Q: The target is a blue (type 1) copper domain-containing protein from Alphaproteobacteria, and the binder is an antibody Fv. Everything said here about structure and binding is computed, not measured.
Target sequence: MLLVAAAELAGAAATHRIVQKGRAFGVGEIAINRGDTLLFTNEDEFLHQIYVASGGMTFDSNEQPPGQTIDVHFPSSGAFTVRCHIHPKMLLTVHVQ
Starting binder, heavy and light variable domains: VH: EVQLQQSGAELVRPGALVKLSCKASGFTSTNDDVHWVKQRPEQGLELIGWIYLGNGKTIYDPKFQDKASITADTSSNTAYLQLSSLTSEDTAVYYCARRVTPKTTYWGQGTTLTVSS VL: DIKMTQSPSSMSASLGESVTITCKASRDIEEALSWYQQKPWKSPKTLIYYADKLVDGVPSRFSGSGSGQDYSLTISSLESDDTATYYCLQRLFLPLTFGSGTKLELK

Folding the sequences together gives this model.
């Protein structure tokens, strides 16, 4: 129990890759540590536009063409929701510890 | 307040090269796009392409891929459209448009390019 | 490339009338469509984004609708200031493609 927590706290800031494909983020939720980065990559053949409007955070990627990568940093611990303006069923819940 | 100022009218010879500019004043976002749009006299709008200011990635309409080069200088808040091997078909008004979010798009005043022998 | 078929190419209408301009996409564009107004001798102005969402400062007499392949712009209670050419643009598939425009003149 304590070993897992200790290992996570001792690690450097991490980058977590989120692939946008099939009008989905691939996962419904993810847990990350403060200072970690989410790296969103559009692997669909069409545009996406991801945004966050929750947890006191406002972020918009603008139009994200195929192959474009967007880095997202979260300002504080808490829960945040990433969505797409074009595809309303796309949702990722981000838990920042 | 964001405003876009485009460079002045150009009169050039066929075969020449021209570089048009689009300077933003006001706040800056790392996620803006800058689009270039061509409008020939009494014709509709054609998208040339755009640049994503966050990483410099460019997207071109295939019709313009060998004609146009889009660049940006983030230190001067200026985007550029370079047109090469000019012909009379390049005579047009060229607009820049900067998108911040889907609801927030700014248009420049346009630059008239005349290619005359 | 996605073909945008815009109609009519031109029209005349009277003050106070309601008019509708249509765009048909060659493929489902999932509401990723914008409408632009270009008044004579002026740069374009964005009216509508994502098919039906009004840009801030645009009068509510402008409205957009549609889904799939079929989209329309409606202007209710026409004013003389509405004399312009109107364009649609699909923003889902590369390359982005404009409709050919609709020139609206008031009688």
């Amino acid at each position: 129990m304590l070993l897992v927590a200790a290992a996570e706290l001792a690690g450097a800031a991490a980058t977590h890759r989120i692939v946008q494909k099939g009008r989905a983020f691939g996962v419904g939720e993810i847990a990350i540590n403060r200072g970690d980065t989410l790296l969103f990559t559009n692997e669909d053949e069409f545009l996406h536009q991801i945004y966050v409007a929750s947890g006191g955070m406002t972020f918009d990627s603008n139009e994200q063409p195929p192959g474009q990568t967007i880095d997202v940093h979260f300002p504080s611990s808490g829960a945040f929701t990433v969505r797409c303006h074009i595809h309303p069923k796309m949702l990722l819940t981000v838990h920042v510890q | 307040e964001v405003q876009l100022q485009q460079s002045g009218a150009e009169l050039v010879r066929p075969g020449a090269l021209v570089k048009l500019s689009c300077k933003a004043s006001g706040f800056t976002s790392t996620n803006d796009d800058v689009h270039w749009v061509k409008q020939r006299p009494e014709q509709g709008l054609e998208l040339i392409g755009w640049i994503y200011l966050g990483n410099g990635k460019t997207i071109y309409d295939p019709k313009f891929q060998d004609k146009a080069s889009i660049t940006a200088d983030t230190s001067s808040n200026t985007a550029y459209l370079q047109l090469s091997s000019l012909t009379s078909e390049d005579t047009a008004v060229y607009y820049c448009a900067r998108r911040v979010t889907p609801k927030t798009t700014y248009w420049g005043q346009g630059t008239t390019l005349t290619v005359s022998s | 490339d996605i073909k945008m078929t815009q109609s009519p190419s031109s029209m005349s209408a009277s003050l106070g009338e309601s008019v509708t301009i249509t765009c048909k996409a060659s493929r489902d564009i999932e509401e990723a469509l914008s409408w632009y107004q270009q008044k004579p001798w002026k740069s374009p102005k964005t009216l509508i984004y994502y098919a039906d969402k009004l840009v801030d400062g645009v009068p509510s007499r402008f409205s957009g609708s549609g889904s799939g392949q079929d989209y329309s712009l409606t202007i209710s209670s026409l004013e003389s200031d509405d004399t312009a050419t109107y364009y649609c643009l699909q923003r889902l598939f590369l390359p982005l493609t404009f409709g050919s425009g609709t020139k609206l003149e008031l009688k």
Residues are numbered sequentially along each chain. The first step is heavy D33→Y in CDR-H1, which replaces a small, negatively charged side chain with a large aromatic one. Does the D33→Y variant still hold onto the target as well as before?

A: No, it is predicted to hold on far less well, so the starting design stays the incumbent. Heavy D33 sits against target N62, with its negative charge close to the like charge of target E63. Removing that charge might look helpful, but the model finds no reliable placement for Y33. Tyrosine is much larger than aspartate, and that bulk may not suit this spot.

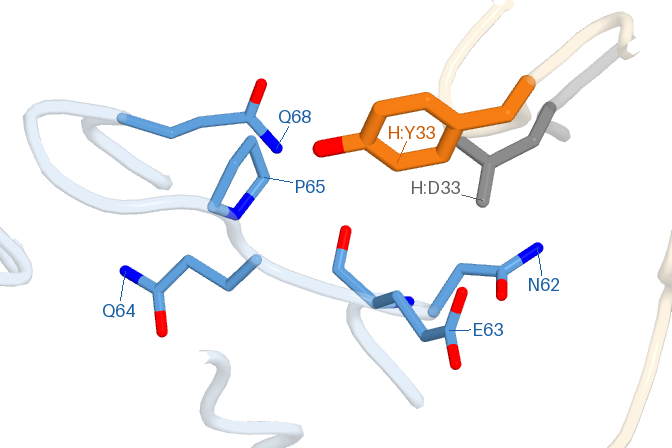
Heavy D33→Y laid onto the earlier design's pose, with the old side chain in gray, the new one in orange and target residues N62, E63, Q64, P65 and Q68 in blue. The close-ups each come from a single predicted structure, whose polar contacts are dashed; the text goes by what most predictions agree on, which may be fewer bonds.

Q: Next is light E30→Q in CDR-L1, which swaps a charged side chain for a neutral one of similar size. Categorise it: affinity-enhancing, affinity-reducing or affinity-neutral?

A: Affinity-neutral, by prediction; the incumbent is unchanged. Light E30 forms a salt bridge with target R23 and a hydrogen bond to target H87. Q30 keeps the hydrogen bond and rests against both residues, but without a charge it cannot form the salt bridge. The retained contacts probably make up for much of that loss. A few heavy-chain contacts also disappear, including the hydrogen bond from N31 to the backbone of target D60.

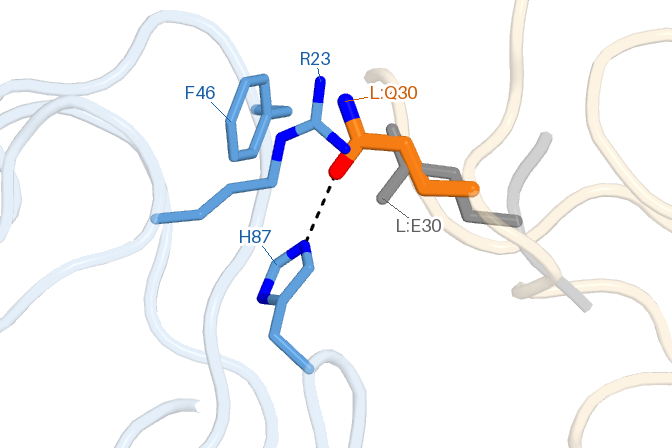
Light E30→Q beside target residues R23, F46 and H87.

Q: Now light L92→P in CDR-L3. Will the target be bound less tightly after this substitution?

A: Yes, much less tightly, according to the prediction, and the incumbent stays. L92 lies against target F46, while its backbone hydrogen-bonds with the backbone of target L47. With proline there, the modelled position is too uncertain to credit either contact. Proline's rigid ring is a poor stand-in for leucine's flexible, greasy side chain, which may be why the site suffers.

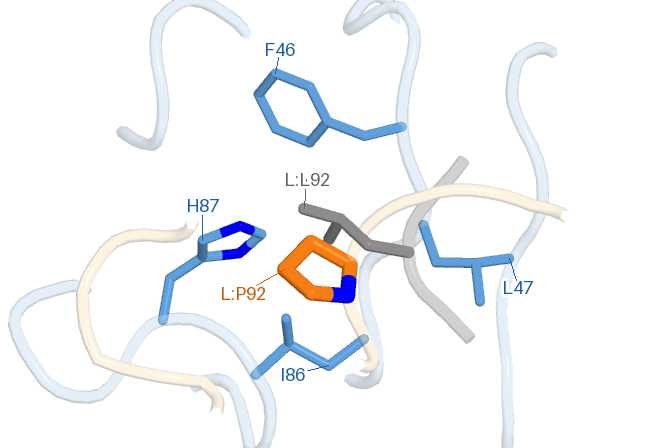
Light L92→P beside target residues F46, L47, I86 and H87.

Q: The next step turns to CDR-H3, with heavy P102→S. Does it impair binding of this binder to the target?

A: Yes, binding is predicted to be impaired, so P102 remains in the incumbent. P102 nestles against target Q49 and H85. S102 has no dependable position in the model, so neither contact can be counted on. Serine is small and polar, and it likely offers too little nonpolar surface to replace proline here.

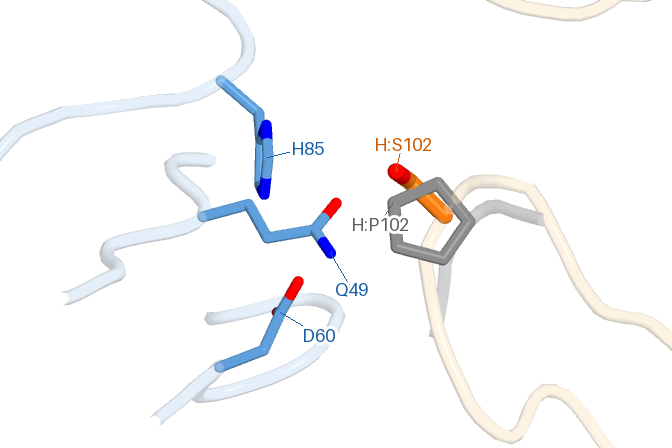
Heavy P102→S beside target residues Q49, D60 and H85.

Q: In CDR-H2, heavy I59→K replaces a greasy side chain with a long, positively charged one. I'm tempted to drop it from the panel. Would that mean missing a better binder?

A: No, drop it; predicted binding declines sharply, and the incumbent keeps I59. The isoleucine sits against target P65, a nonpolar partner. K59 cannot be placed with confidence. A plausible reason is that a charged group gains little from proline and pays a cost for being pushed up against it.

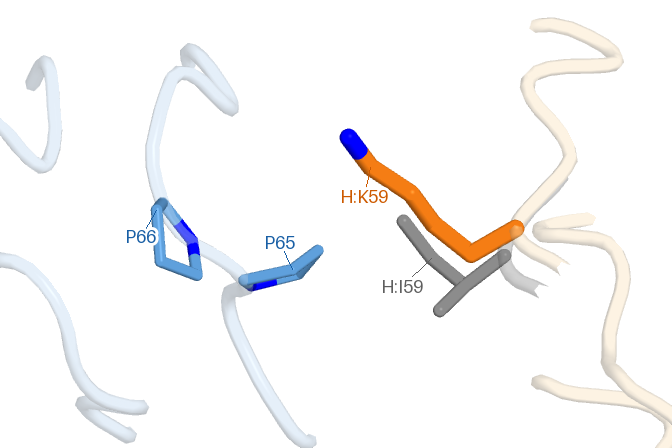
Heavy I59→K laid onto the earlier design's pose, beside target residues P65 and P66.

Q: Light R91→E, in CDR-L3, reverses a charge. Does the R91→E variant still hold onto the target as well as before?

A: No, it is expected to hold on less well, and the incumbent does not change. R91 makes a salt bridge with target E63. Glutamate at 91 would set negative against negative, and the model gives E91 no trustworthy pose. Repulsion in place of attraction is the likely reason.

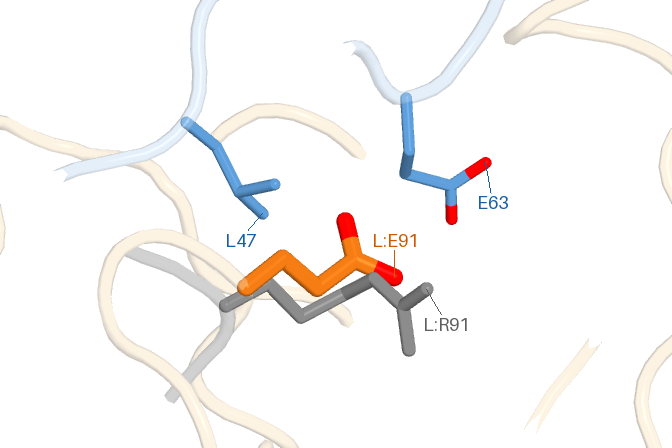
Light R91→E beside target residues L47 and E63.

Q: Back in CDR-H1, heavy N31→D changes a neutral side chain to a negative one of nearly the same size. Categorise it: affinity-enhancing, affinity-reducing or affinity-neutral?

A: Affinity-reducing, by prediction, so N31 stays in the incumbent. Its side chain hydrogen-bonds to the backbone of target D60, and its own backbone hydrogen-bonds to target N62. D31 has no well-defined position in the model. Since size barely changes, the added negative charge near target D60, itself acidic, is the likelier problem.

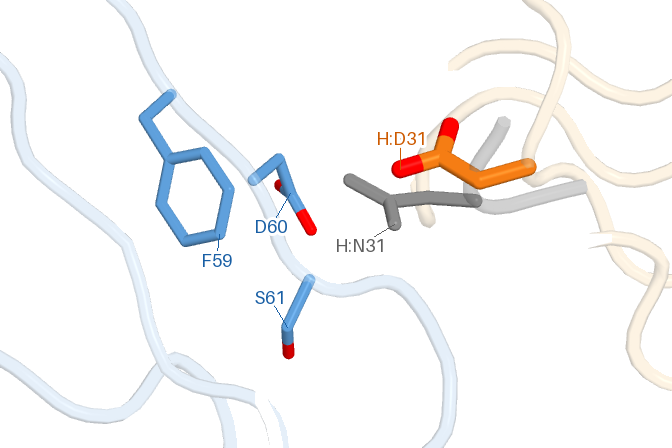
Heavy N31→D beside target residues F59, D60 and S61.

Q: Position 102 of the heavy chain comes up again, this time as P102→I. Will the target be bound less tightly after it?

A: No, more tightly, the prediction says, and I102 is carried forward in the new incumbent. I102 touches the same two target residues as P102 did, Q49 and H85. Isoleucine's larger greasy side chain may simply fill the space better. Light Y50 also gains a hydrogen bond to the backbone of target I86.

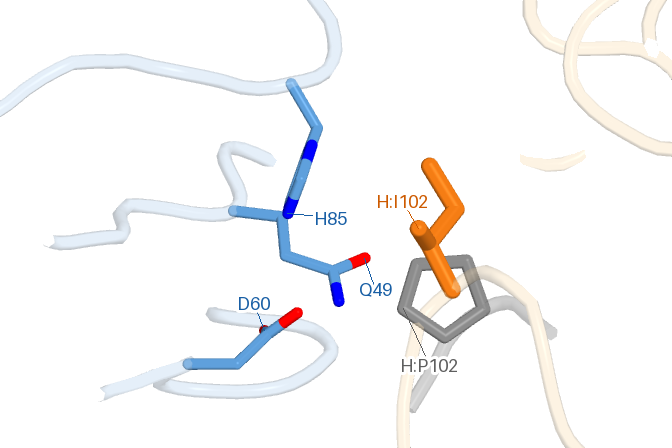
Heavy P102→I beside target residues Q49, D60 and H85.

Q: With I102 in place, the next step is heavy D32→Q in CDR-H1. Does it impair binding of this binder to the target?

A: Yes, binding is predicted to be badly impaired, and the incumbent keeps D32. The contacts do not explain so large a drop: D32 only grazes target N62, and Q32 has no clear pose. The substitution removes a negative charge and lengthens the side chain, but which of these matters, if either, cannot be told from the model.

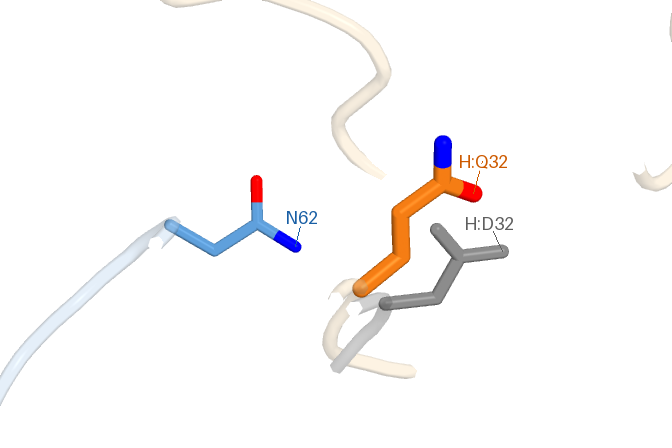
Heavy D32→Q beside target residue N62.

Q: In CDR-H3, next to I102, heavy T101→N is tried. I'm tempted to drop it from the panel. Would that mean missing a better binder?

A: Yes, keep it; it is predicted to bind much better, and N101 joins I102 in the incumbent. T101 makes only glancing contact with target Q49, D60 and N62, whereas N101 settles against D60. Asparagine's larger, more polar side chain probably suits that polar neighbor. The rest of the interface shifts as well: heavy W50 now rests on target E63, while heavy R99 loses its salt bridge with that residue.

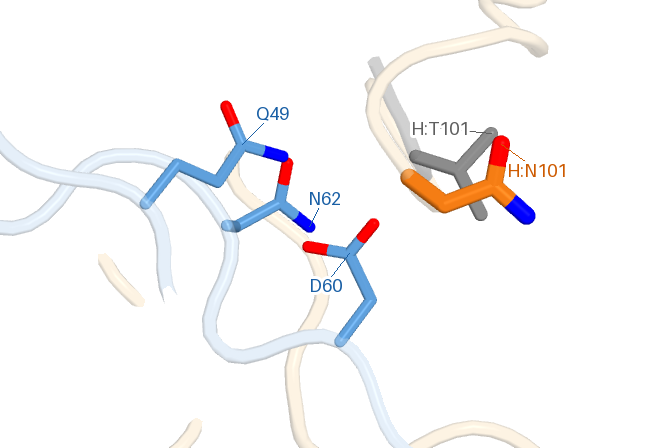
Heavy T101→N beside target residues Q49, D60 and N62.

Q: Now heavy I102→T, which puts a smaller, more polar side chain where the isoleucine was introduced. Does the I102→T variant still hold onto the target as well as before?

A: No, it is predicted to hold on far less well, so I102 stays. In the incumbent, I102 lies against target Q49 and H85, and its backbone hydrogen-bonds to target D60. T102 keeps only the H85 contact. As with serine, the shortage of nonpolar surface is a likely cause. Contacts farther away go too: the hydrogen bond from heavy D33 to the backbone of target E63, W50 against E63, and Y52 against target I70.

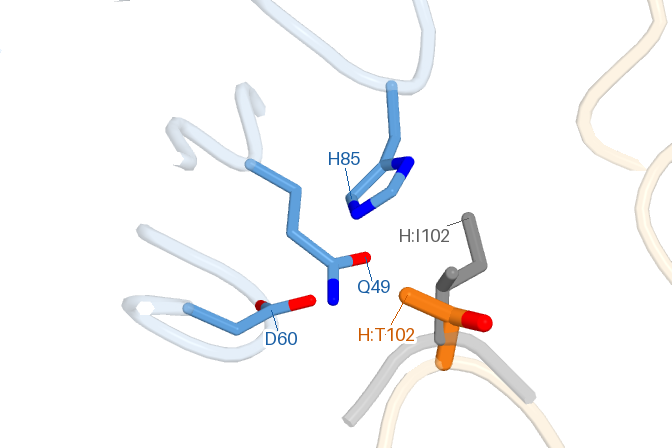
Heavy I102→T beside target residues Q49, D60 and H85.

Q: In CDR-H2, heavy Y52→N trades a large aromatic side chain for a small polar one. Categorise it: affinity-enhancing, affinity-reducing or affinity-neutral?

A: Affinity-enhancing, by prediction, and N52 is carried forward with N101 and I102. Y52 leans on target I70; N52 gives that up and just brushes target S61 and N62. Its own contacts therefore do not account for the gain. The smaller side chain may let its surroundings resettle: heavy N31 gains a hydrogen bond to the backbone of S61, and heavy D33 now sits against target E63. There are losses too, as N101 no longer rests on D60, and I102 gives up its contacts with Q49 and D60.

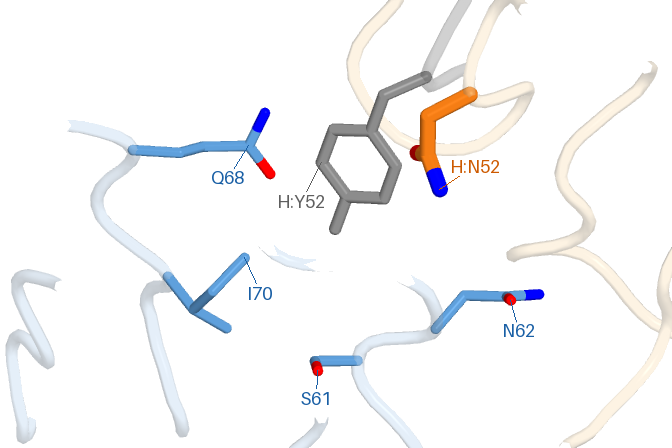
Heavy Y52→N beside target residues S61, N62, Q68 and I70.

Q: Light position 30 returns with E30→D, which keeps the negative charge on a shorter side chain. Will the target be bound less tightly after this substitution?

A: No, more tightly, as predicted, and D30 enters the incumbent. Both of E30's contacts survive, the salt bridge with target R23 and the hydrogen bond to target H87, and D30 also rests against H87. The shorter acid may fit more closely while keeping its charge, the feature that glutamine lacked.

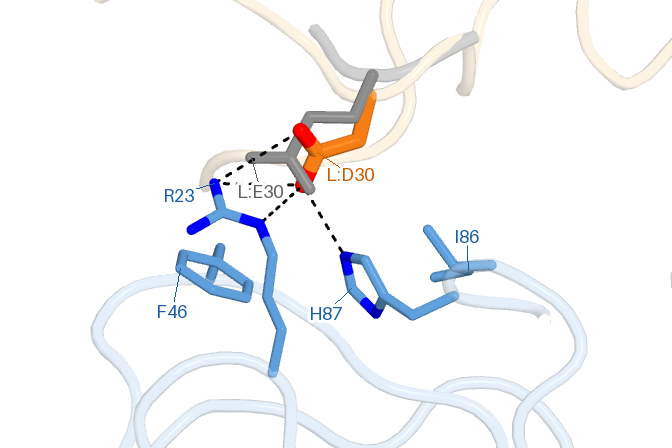
Light E30→D beside target residues R23, F46, I86 and H87.

Q: Light L92→P gets a second look, now against an incumbent with four substitutions. Does it impair binding of this binder to the target?

A: Yes, predicted binding is again severely impaired, and L92 stays. This time the model does place P92: the backbone hydrogen bond with target L47 remains, but the contact with target F46 is gone. That points to leucine's greasy side chain as something proline does not replace. Light D30 also loses its hydrogen bond to H87 and its packing there, although light L94 picks up a contact with target P66.

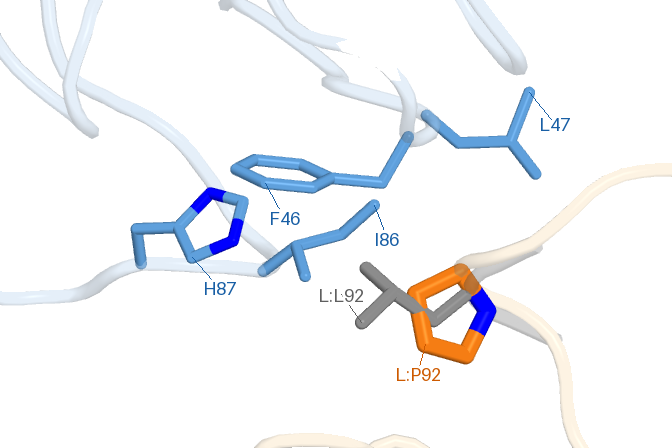
Light L92→P in the later design, beside target residues F46, L47, I86 and H87.

Q: Two positions along CDR-L3, light L94→A trims a leucine to a much smaller side chain. I'm tempted to drop it from the panel. Would that mean missing a better binder?

A: No, drop it; binding is predicted to decline steeply, and the incumbent stands. L94 presses against target L47, but A94 makes no lasting contact with the target. Alanine is probably too short to fill the same space. In the heavy chain, W50 loses its contact with target P65, and K57 its contact with target Q68.

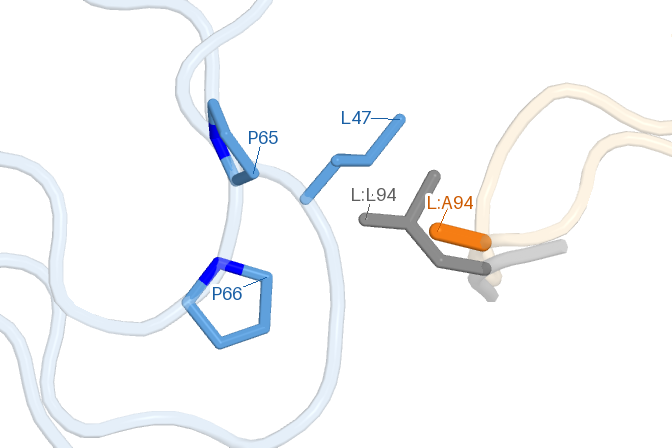
Light L94→A beside target residues L47, P65 and P66.

Q: Which design comes out best overall?

A: The incumbent with heavy Y52→N, T101→N and P102→I and light E30→D, which is predicted to bind far better than the starting design.
Final binder, heavy and light variable domains: VH: EVQLQQSGAELVRPGALVKLSCKASGFTSTNDDVHWVKQRPEQGLELIGWINLGNGKTIYDPKFQDKASITADTSSNTAYLQLSSLTSEDTAVYYCARRVNIKTTYWGQGTTLTVSS VL: DIKMTQSPSSMSASLGESVTITCKASRDIDEALSWYQQKPWKSPKTLIYYADKLVDGVPSRFSGSGSGQDYSLTISSLESDDTATYYCLQRLFLPLTFGSGTKLELK

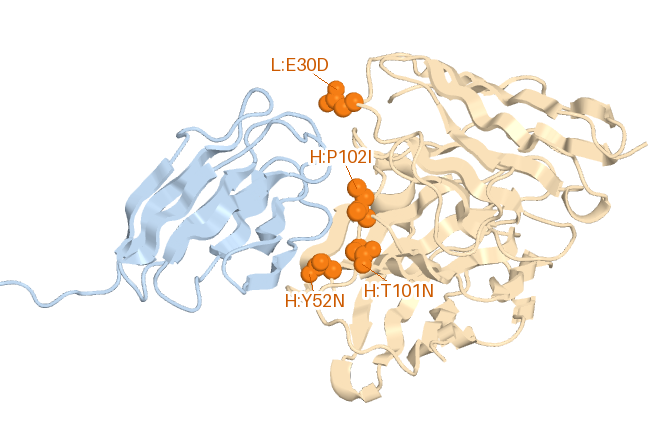
The whole final complex, with the target in pale blue, the binder in pale orange and the side chains that differ from the start shown as orange spheres.

Q: What, then, does this target want from a binder?

A: The predictions favor greasy side chains where the target is greasy. Light L92 belongs against F46, light L94 against L47, and heavy I59 against P65; proline, alanine and lysine respectively all fare badly there. Heavy 102 follows a similar rule beside H85: isoleucine is favored over proline, while serine and threonine fall short.

Charge has to match its partner. Light 30 is best as a short acid facing R23 and H87, with glutamine merely holding even with glutamate. Light R91 should stay positive opposite E63. Near D60, heavy N31 is better neutral than acidic.

Some positions call for more caution. Heavy D33 is best kept, despite its charge lying near E63, since tyrosine does poorly. Heavy D32 is also best kept, though the contacts do not say why. Asparagine is favored at heavy 101 and 52, but the contact N101 first makes with D60 is absent from the final model, and N52 seems to help mainly through its neighbors. What to avoid, then, is bulk at heavy 33, added negative charge beside D60 or E63, and small or polar replacements where a greasy contact carries the interface.